Interviewer: How does an antibody grip a surface that mixes carboxylates with aromatic rings? The site, on an ASCH domain-containing protein from Niallia, sets acidic E67, D68 and E86 alongside Y62, F63, H64 and Y72.

The target sequence is: MMHYEMKLYDEYFELVRKKIKKYEIRLNDEKRKVIEKGDTINFSNYSFPNKYITVVVKEKQYFHSFEDILNYTPLNSIGFLGESIESALDKIYKIYNENEERKLGVILLKIEPILIKNTEYNKNTITI

The starting Fv is: VH: QVQLQQSGPELVKPGASVKISCKASGYTFTGSQMSWVKQRPGEGPEWIGRIIPQNGNTSSTGKFKDKATLTADKSSNTAYIHLSSLTSEDSAVYFCARTGFGEAFDYWGQGTTLTVSS VL: DIQMTQSPASLSASVGEAVTITCRLSENVGKRTAWYQQKQGKSPQLLVYRASNLFEGVPSRFSGSGSGTQFSLKINSLQPEDFGTYYCQHTYSQPWTFGGGTKLEIK

The two are predicted to dock like this:
């Protein structure tokens, strides 16, 4: 079991916390190639650095492109609420380079929260 | 090297059925969609439909909905098209093609010639 | 279904010339088009995807352009091996349809 650190923008961080976003997508770069089922990811929040969600990787699937993922997986469960595939792709390509996508492919990670730290220390608010 | 190897030519009688295979190698079979294309002599290509091998989901044109059934076997990296109730109109070359970026067909099988004759 | 009108239907040109093939669509498809070359008796081969991206291994004398409803494939400095039939295709909405083809003959 390996442990990884990643970051999410507040919007997507909150969707993971609410268990609406059940999947994470990434380039299959060298850092991501080593992630396996059973590993954990600690997501920090770009806007609120002291907030964390630890998730377990339930599944890892490889796809040739982000569009292949979007045809396979409900967009809401990735975090693209009420969006078309074209709108989601536009957002994805603002973050990810198409040349790297072509070279590396992409991964779909099914994630499940196991620990949530949504505030600074408060012994009465530590929950899943 | 991406390769799509199709089964050999078929000569069949009207009313019969045929199953054409497309064995994929050189890439992750479950990572891409697979399309099937019909091309009659002297005509351009015609898209039949596609399958997502990871979950078996298909879509096809209405013209082929009752003619063609698309399946995939993840364990053998093989896609199939089953053509039923064959007529002379079904005589054509059938291609499998991997659906790549922009859903363009980046790699094609060599084609399978189907001849339906009485 | 989106209609694709490919022109010219046939074309004859000399080695070294530049040729342009066009494809007009009945609807706006953004950049979701592809171009293929098919030699007699062979499978089509991808040249260009997403309107303007050259597929790996395709000679740089090929280029694609356009968006919306009109697209072009250009071949600079035509070579003898470029003869064959060329097809455009859209992949904007299913069914994914092909153009009628352009037969290119080398003088």
């Amino acid at each position: 079991m390996m442990h990884y650190e990643m970051k999410l923008y507040d919007e997507y961080f909150e969707l993971v916390r609410k268990k609406i976003k059940k999947y994470e997508i990434r380039l299959n770069d060298e850092k991501r190639k080593v992630i396996e089922k059973g590993d954990t990811i600690n997501f920090s929040n770009y806007s609120f650095p002291n907030k964390y969600i630890t998730v377990v990787v339930k599944e890892k699937q490889y796809f040739h492109s982000f569009e292949d993922i979007l045809n396979y997986t409900p967009l809401n469960s990735i975090g693209f609420l009420g969006e078309s595939i074209e709108s989601a792709l536009d957002k994805i390509y603002k973050i990810y380079n198409e040349n790297e996508e072509r070279k590396l492919g992409v991964i779909l990670l099914k994630i499940e929260p196991i620990l949530i730290k949504n505030t600074e220390y408060n012994k009465n608010t530590i929950t899943i | 090297q991406v390769q799509l190897q199709q089964s050999g030519p078929e000569l069949v009688k009207p009313g019969a059925s045929v199953k054409i295979s497309c064995k994929a190698s050189g890439y992750t079979f479950t990572g891409s969609q697979m399309s099937w294309v019909k091309q009659r002599p002297g005509e351009g290509p015609e898209w039949i439909g596609r399958i997502i091998p990871q979950n078996g989901n298909t879509s096809s044109t209405g013209k082929f909905k009752d003619k063609a059934t698309l399946t995939a076997d993840k364990s053998s990296n093989t896609a199939y098209i089953h053509l039923s109730s064959l007529t002379s109109e079904d005589s054509a070359v059938y291609f499998c093609a991997r659906t790549g970026f922009g859903e363009a067909f980046d790699y094609w099988g060599q084609g399978t010639t189907l001849t339906v004759s009485s | 279904d989106i209609q694709m009108t490919q022109s010219p239907a046939s074309l004859s040109a000399s080695v070294g010339e530049a040729v342009t093939i066009t494809c007009r669509l009945s609807e706006n498809v953004g950049k979701r088009t592809a171009w293929y070359q098919q030699k007699q008796g062979k499978s089509p081969q991808l040249l260009v995807y997403r309107a303007s991206n050259l597929f790996e291994g395709v000679p740089s004398r090929f280029s694609g352009s356009g968006s919306g409803t009109q697209f072009s494939l250009k071949i600079n400095s035509l070579q003898p091996e470029d003869f064959g039939t060329y097809y455009c295709q859209h992949t904007y909405s299913q069914p994914w349809t092909f153009g009628g083809g352009t037969k290119l003959e080398i003088k």

Designer: It has to accommodate charges and rings together. The structures and binding effects here are all computed, so they may be mistaken. Numbering runs sequentially along each chain. HC and LC mark the antibody's heavy and light chains, and unlabelled residues belong to the target.

Interviewer: HC I52, in CDR-H2, rests against N71. What does HC I52M do?

Designer: It is computed to be unfavorable. Methionine keeps N71 and also reaches Y72, but its flexibility may cost more than that contact returns.

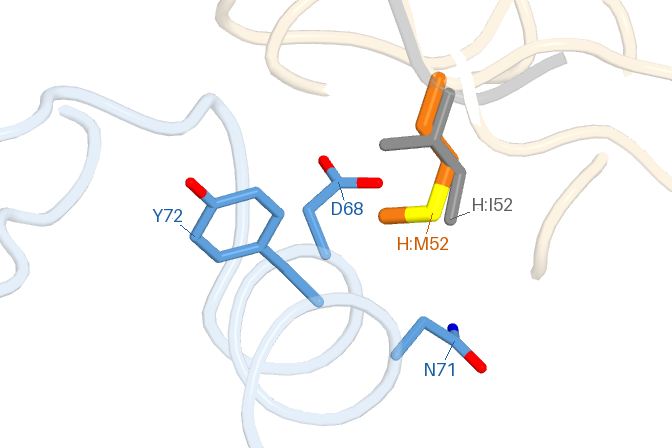
HC I52M near target D68, N71 and Y72, with the old side chain gray, the new one orange and target residues blue. The close-ups each come from a single predicted structure, whose polar contacts are dashed; some don't hold up in repeat predictions, and the text doesn't count them.

Interviewer: What about HC G31S+Q54A+E103K? In CDR-H1, the glycine makes a backbone hydrogen bond with H64. The CDR-H2 glutamine touches Q61 and Y72, and the CDR-H3 glutamate lies against E67.

Designer: The predicted effect is positive, and this becomes the parent, the design later mutations build on. Serine keeps the backbone bond and packs against Y62, F63 and H64. Alanine meets F63 and Y72, while lysine turns repulsion from E67 into a salt bridge. Each could help, but their shares cannot be separated.

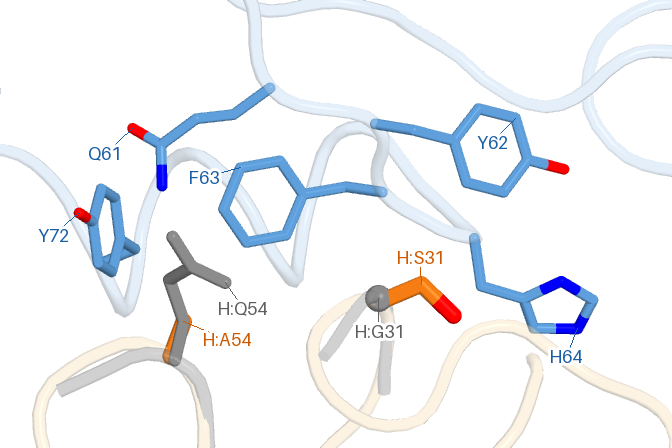
HC G31S and HC Q54A with target Q61, Y62, F63, H64 and Y72.

Interviewer: With that serine against Y62, F63 and H64, how does HC S31N fare?

Designer: It is strongly disfavored by the calculation, which finds no reliable binding geometry. Perhaps the larger amide cannot fit so close to the target backbone.

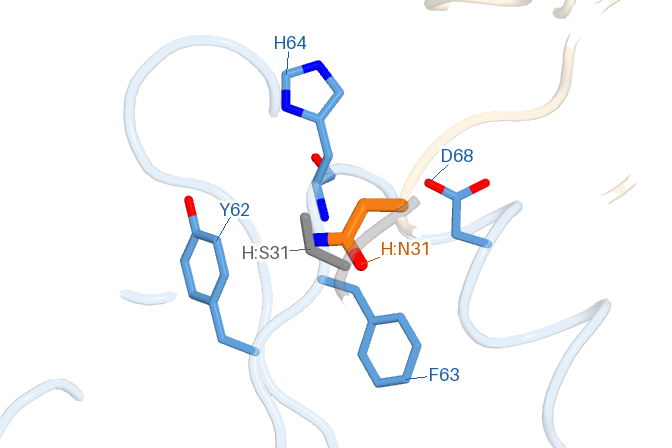
HC S31N with target Y62, F63, H64 and D68.

Interviewer: HC F101, in CDR-H3, contacts H64, S65, E101 and R102. And HC F101Q?

Designer: That is predicted to be very damaging, leaving the placement uncertain. Glutamine probably cannot replace a flat, nonpolar ring against histidine and arginine.

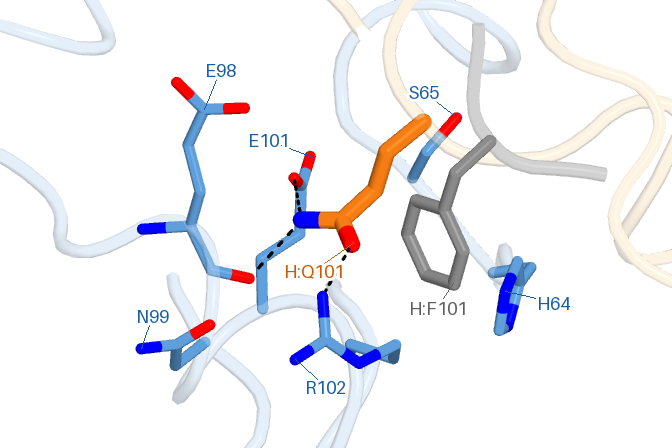
HC F101Q with target H64, S65, E101 and R102.

Interviewer: HC Q33, in CDR-H1, only grazes D68 and N71. What happens with HC Q33E?

Designer: It is expected to enhance affinity and is carried forward. The glutamate hydrogen-bonds to N71, which apparently outweighs having a like charge near D68.

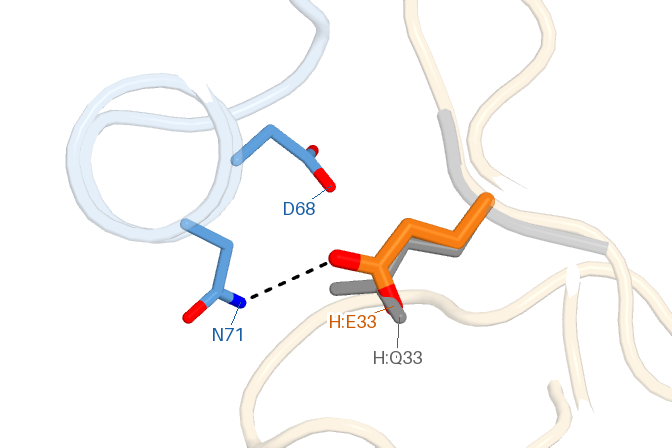
HC Q33E with target D68 and N71.

Interviewer: Take HC S32F+A54L+F101Y. The CDR-H1 serine brushes H64 and D68, the alanine meets F63 and Y72, and the phenylalanine lies against H64, S65, E101 and R102.

Designer: The predicted effect is sharply negative, with no dependable model of the complex. Every side chain grows, so crowding is plausible, but no single mutation can be blamed.

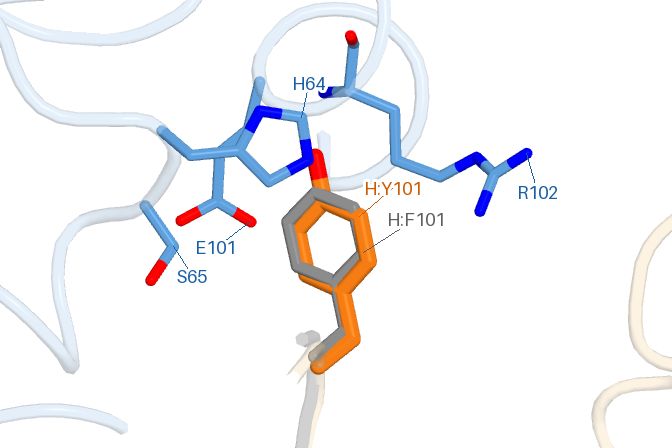
HC F101Y with target H64, S65, E101 and R102.

Interviewer: How about HC T28V+I52Y with LC Y49F? The CDR-H1 threonine touches Y62, the isoleucine touches N71, and the framework tyrosine hydrogen-bonds to R102.

Designer: The combination is computed to be highly unfavorable, and its docking is uncertain. Phenylalanine lacks the hydroxyl that bonds to R102, and tyrosine may be too bulky at HC 52. Their separate costs are unknown.

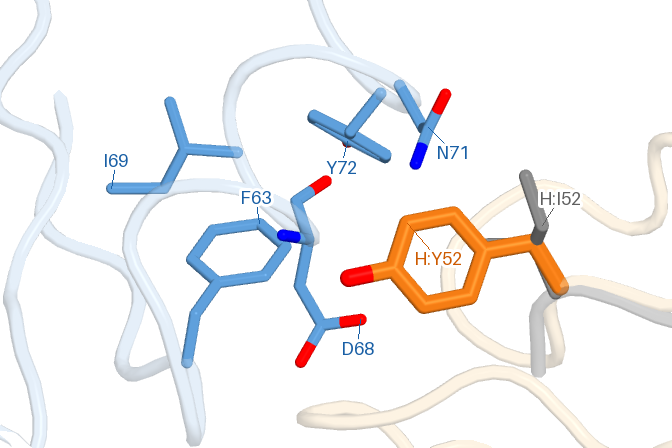
HC I52Y with target F63, D68, N71 and Y72.

Interviewer: HC T99, in CDR-H3, has no persistent contact with the target. What comes of HC T99N?

Designer: It is predicted to be advantageous and joins the parent. Asparagine makes no lasting contact either, but HC K103 switches its salt bridge from E67 to D68. A subtle reshaping of the loop may be responsible, though the contacts leave the cause open.

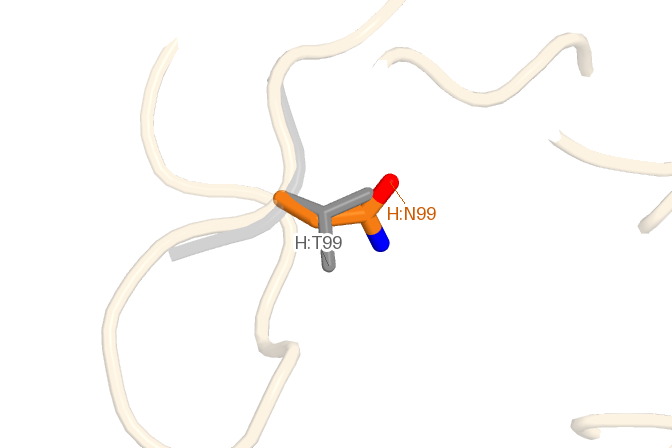
HC T99N, with no target residue close enough to be drawn.

Interviewer: Its neighbor HC R98 now only skims H64. What of HC R98P?

Designer: The calculation heavily disfavors it and cannot place the antibody with confidence. So light a contact hardly explains that. Proline may distort the base of CDR-H3.

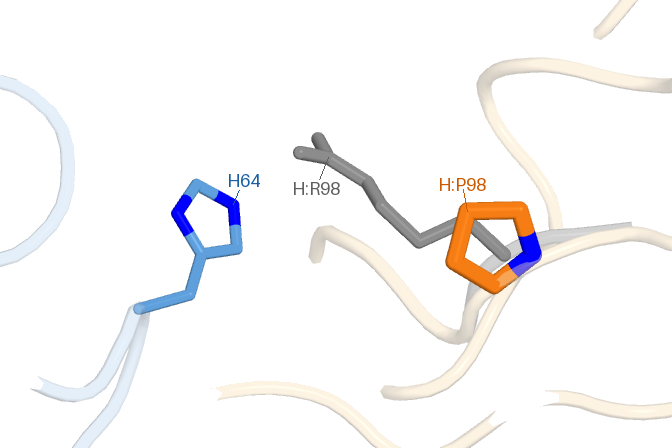
HC R98P, laid onto the earlier design's pose, with target H64.

Interviewer: LC R32, in CDR-L1, forms salt bridges with E67 and E86. How does LC R32Q compare?

Designer: It is expected to reduce affinity. Glutamine just brushes E67, and the loss of charge pairing is the likely reason.

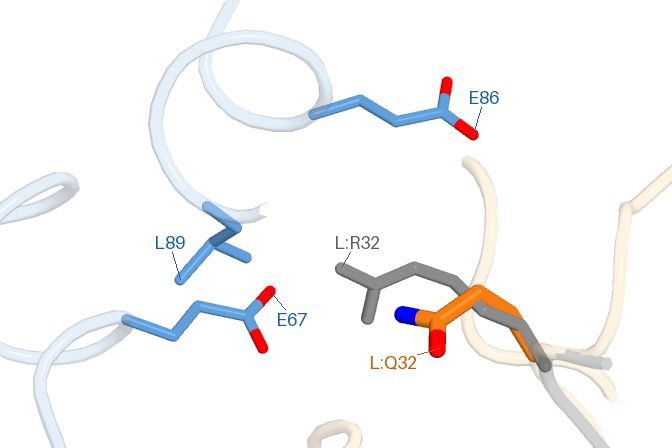
LC R32Q with target E67, E86 and L89.

Interviewer: Consider HC S32T+N55K+F101W. The serine grazes H64 and D68, the CDR-H2 asparagine packs against Y72, and the phenylalanine spans H64, S65, E101 and R102.

Designer: This design is predicted to be very damaging, despite new hydrogen bonds from threonine to D68 and from lysine to the Y72 backbone. Tryptophan keeps H64 and R102 but loses S65 and E101, and HC A54 leaves F63. Poorer packing may outweigh the new bonds, though no mutation is isolated.

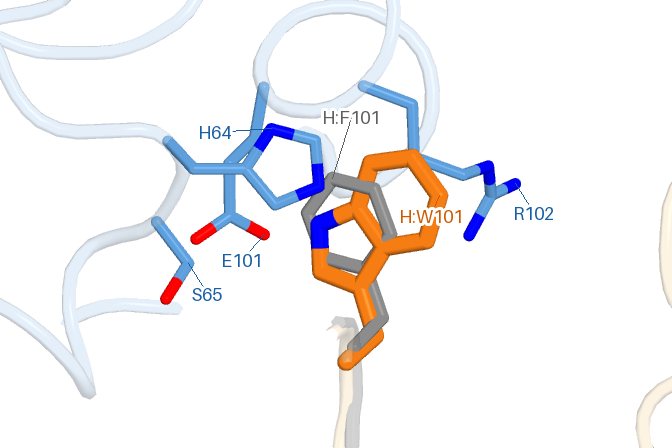
HC F101W with target H64, S65, E101 and R102.

Interviewer: And HC S31N+F101P+K103V? The serine sits against Y62, F63 and H64, the phenylalanine against H64, S65, E101 and R102, and the lysine touches E67 while pairing with D68.

Designer: The predicted effect is strongly negative, and no trustworthy arrangement emerges. HC S31N alone is already heavily disfavored in an earlier parent. Removing the ring and the positive charge plausibly adds to the harm.

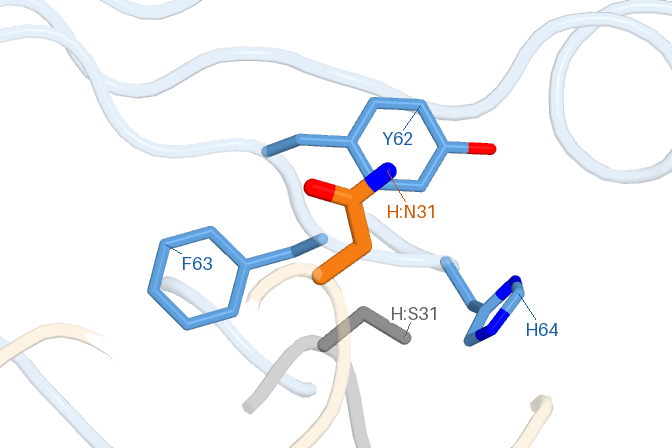
HC S31N with target Y62, F63 and H64.

Interviewer: HC A54 packs against F63 and Y72. What does HC A54G change?

Designer: It is predicted to be tolerated, about level with the parent, which keeps its alanine. Glycine retains only a faint touch on Y72, suggesting that the methyl group contributes little.

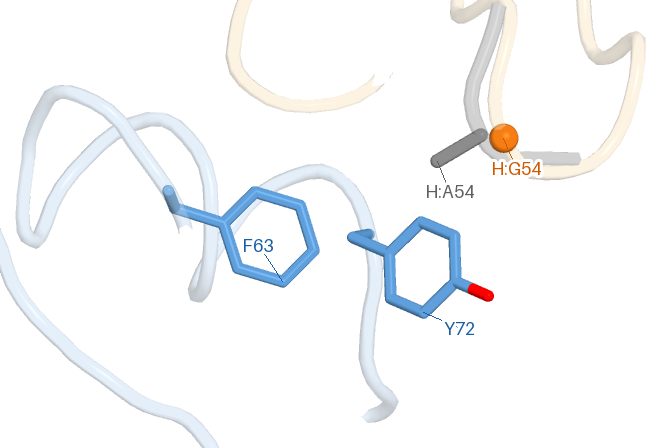
HC A54G with target F63 and Y72.

Interviewer: Back at LC R32, paired with E67 and E86, what about LC R32Y?

Designer: That is expected to reduce affinity greatly. Tyrosine makes only glancing contact with E67, E86 and L89. Like glutamine, it lacks the positive charge, and its rigid ring may also fit poorly.

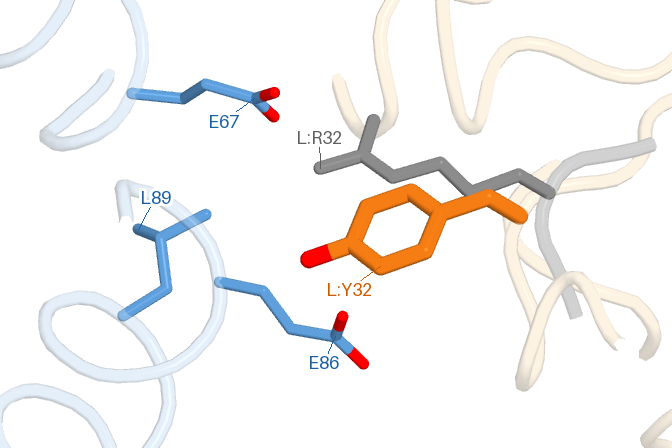
LC R32Y with target E67, E86 and L89.

Interviewer: Which design comes out best overall?

Designer: HC G31S+Q33E+Q54A+T99N+E103K, with the light chain unchanged. The calculation strongly favors it over the start and models its interface confidently.

Its sequence is: VH: QVQLQQSGPELVKPGASVKISCKASGYTFTSSEMSWVKQRPGEGPEWIGRIIPANGNTSSTGKFKDKATLTADKSSNTAYIHLSSLTSEDSAVYFCARNGFGKAFDYWGQGTTLTVSS VL: DIQMTQSPASLSASVGEAVTITCRLSENVGKRTAWYQQKQGKSPQLLVYRASNLFEGVPSRFSGSGSGTQFSLKINSLQPEDFGTYYCQHTYSQPWTFGGGTKLEIK

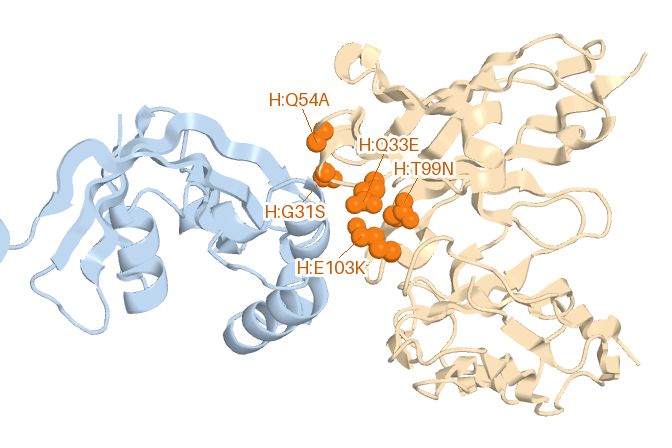
The final complex, with the target pale blue, the binder pale orange and side chains that differ from the start as orange spheres.

Interviewer: So what does this target want from a binder?

Designer: The predictions favor positive charge facing its acids: arginine at LC 32 for E67 and E86 and, less certainly, lysine at HC 103 for D68. They favor phenylalanine at HC 101 against H64 and R102, and a small serine at HC 31, its backbone bonded to H64. N71 is served by glutamate at HC 33 and isoleucine at HC 52. Asparagine at HC 99 seems to help indirectly, and HC 54 accepts alanine or glycine. The best design also keeps LC Y49 bonded to R102, though that bond is never tested alone.

The predictions argue against neutral replacements at LC 32, asparagine at HC 31, glutamine at HC 101 and proline at HC 98. Enlarging several interface side chains together is also disfavored, even when it adds hydrogen bonds.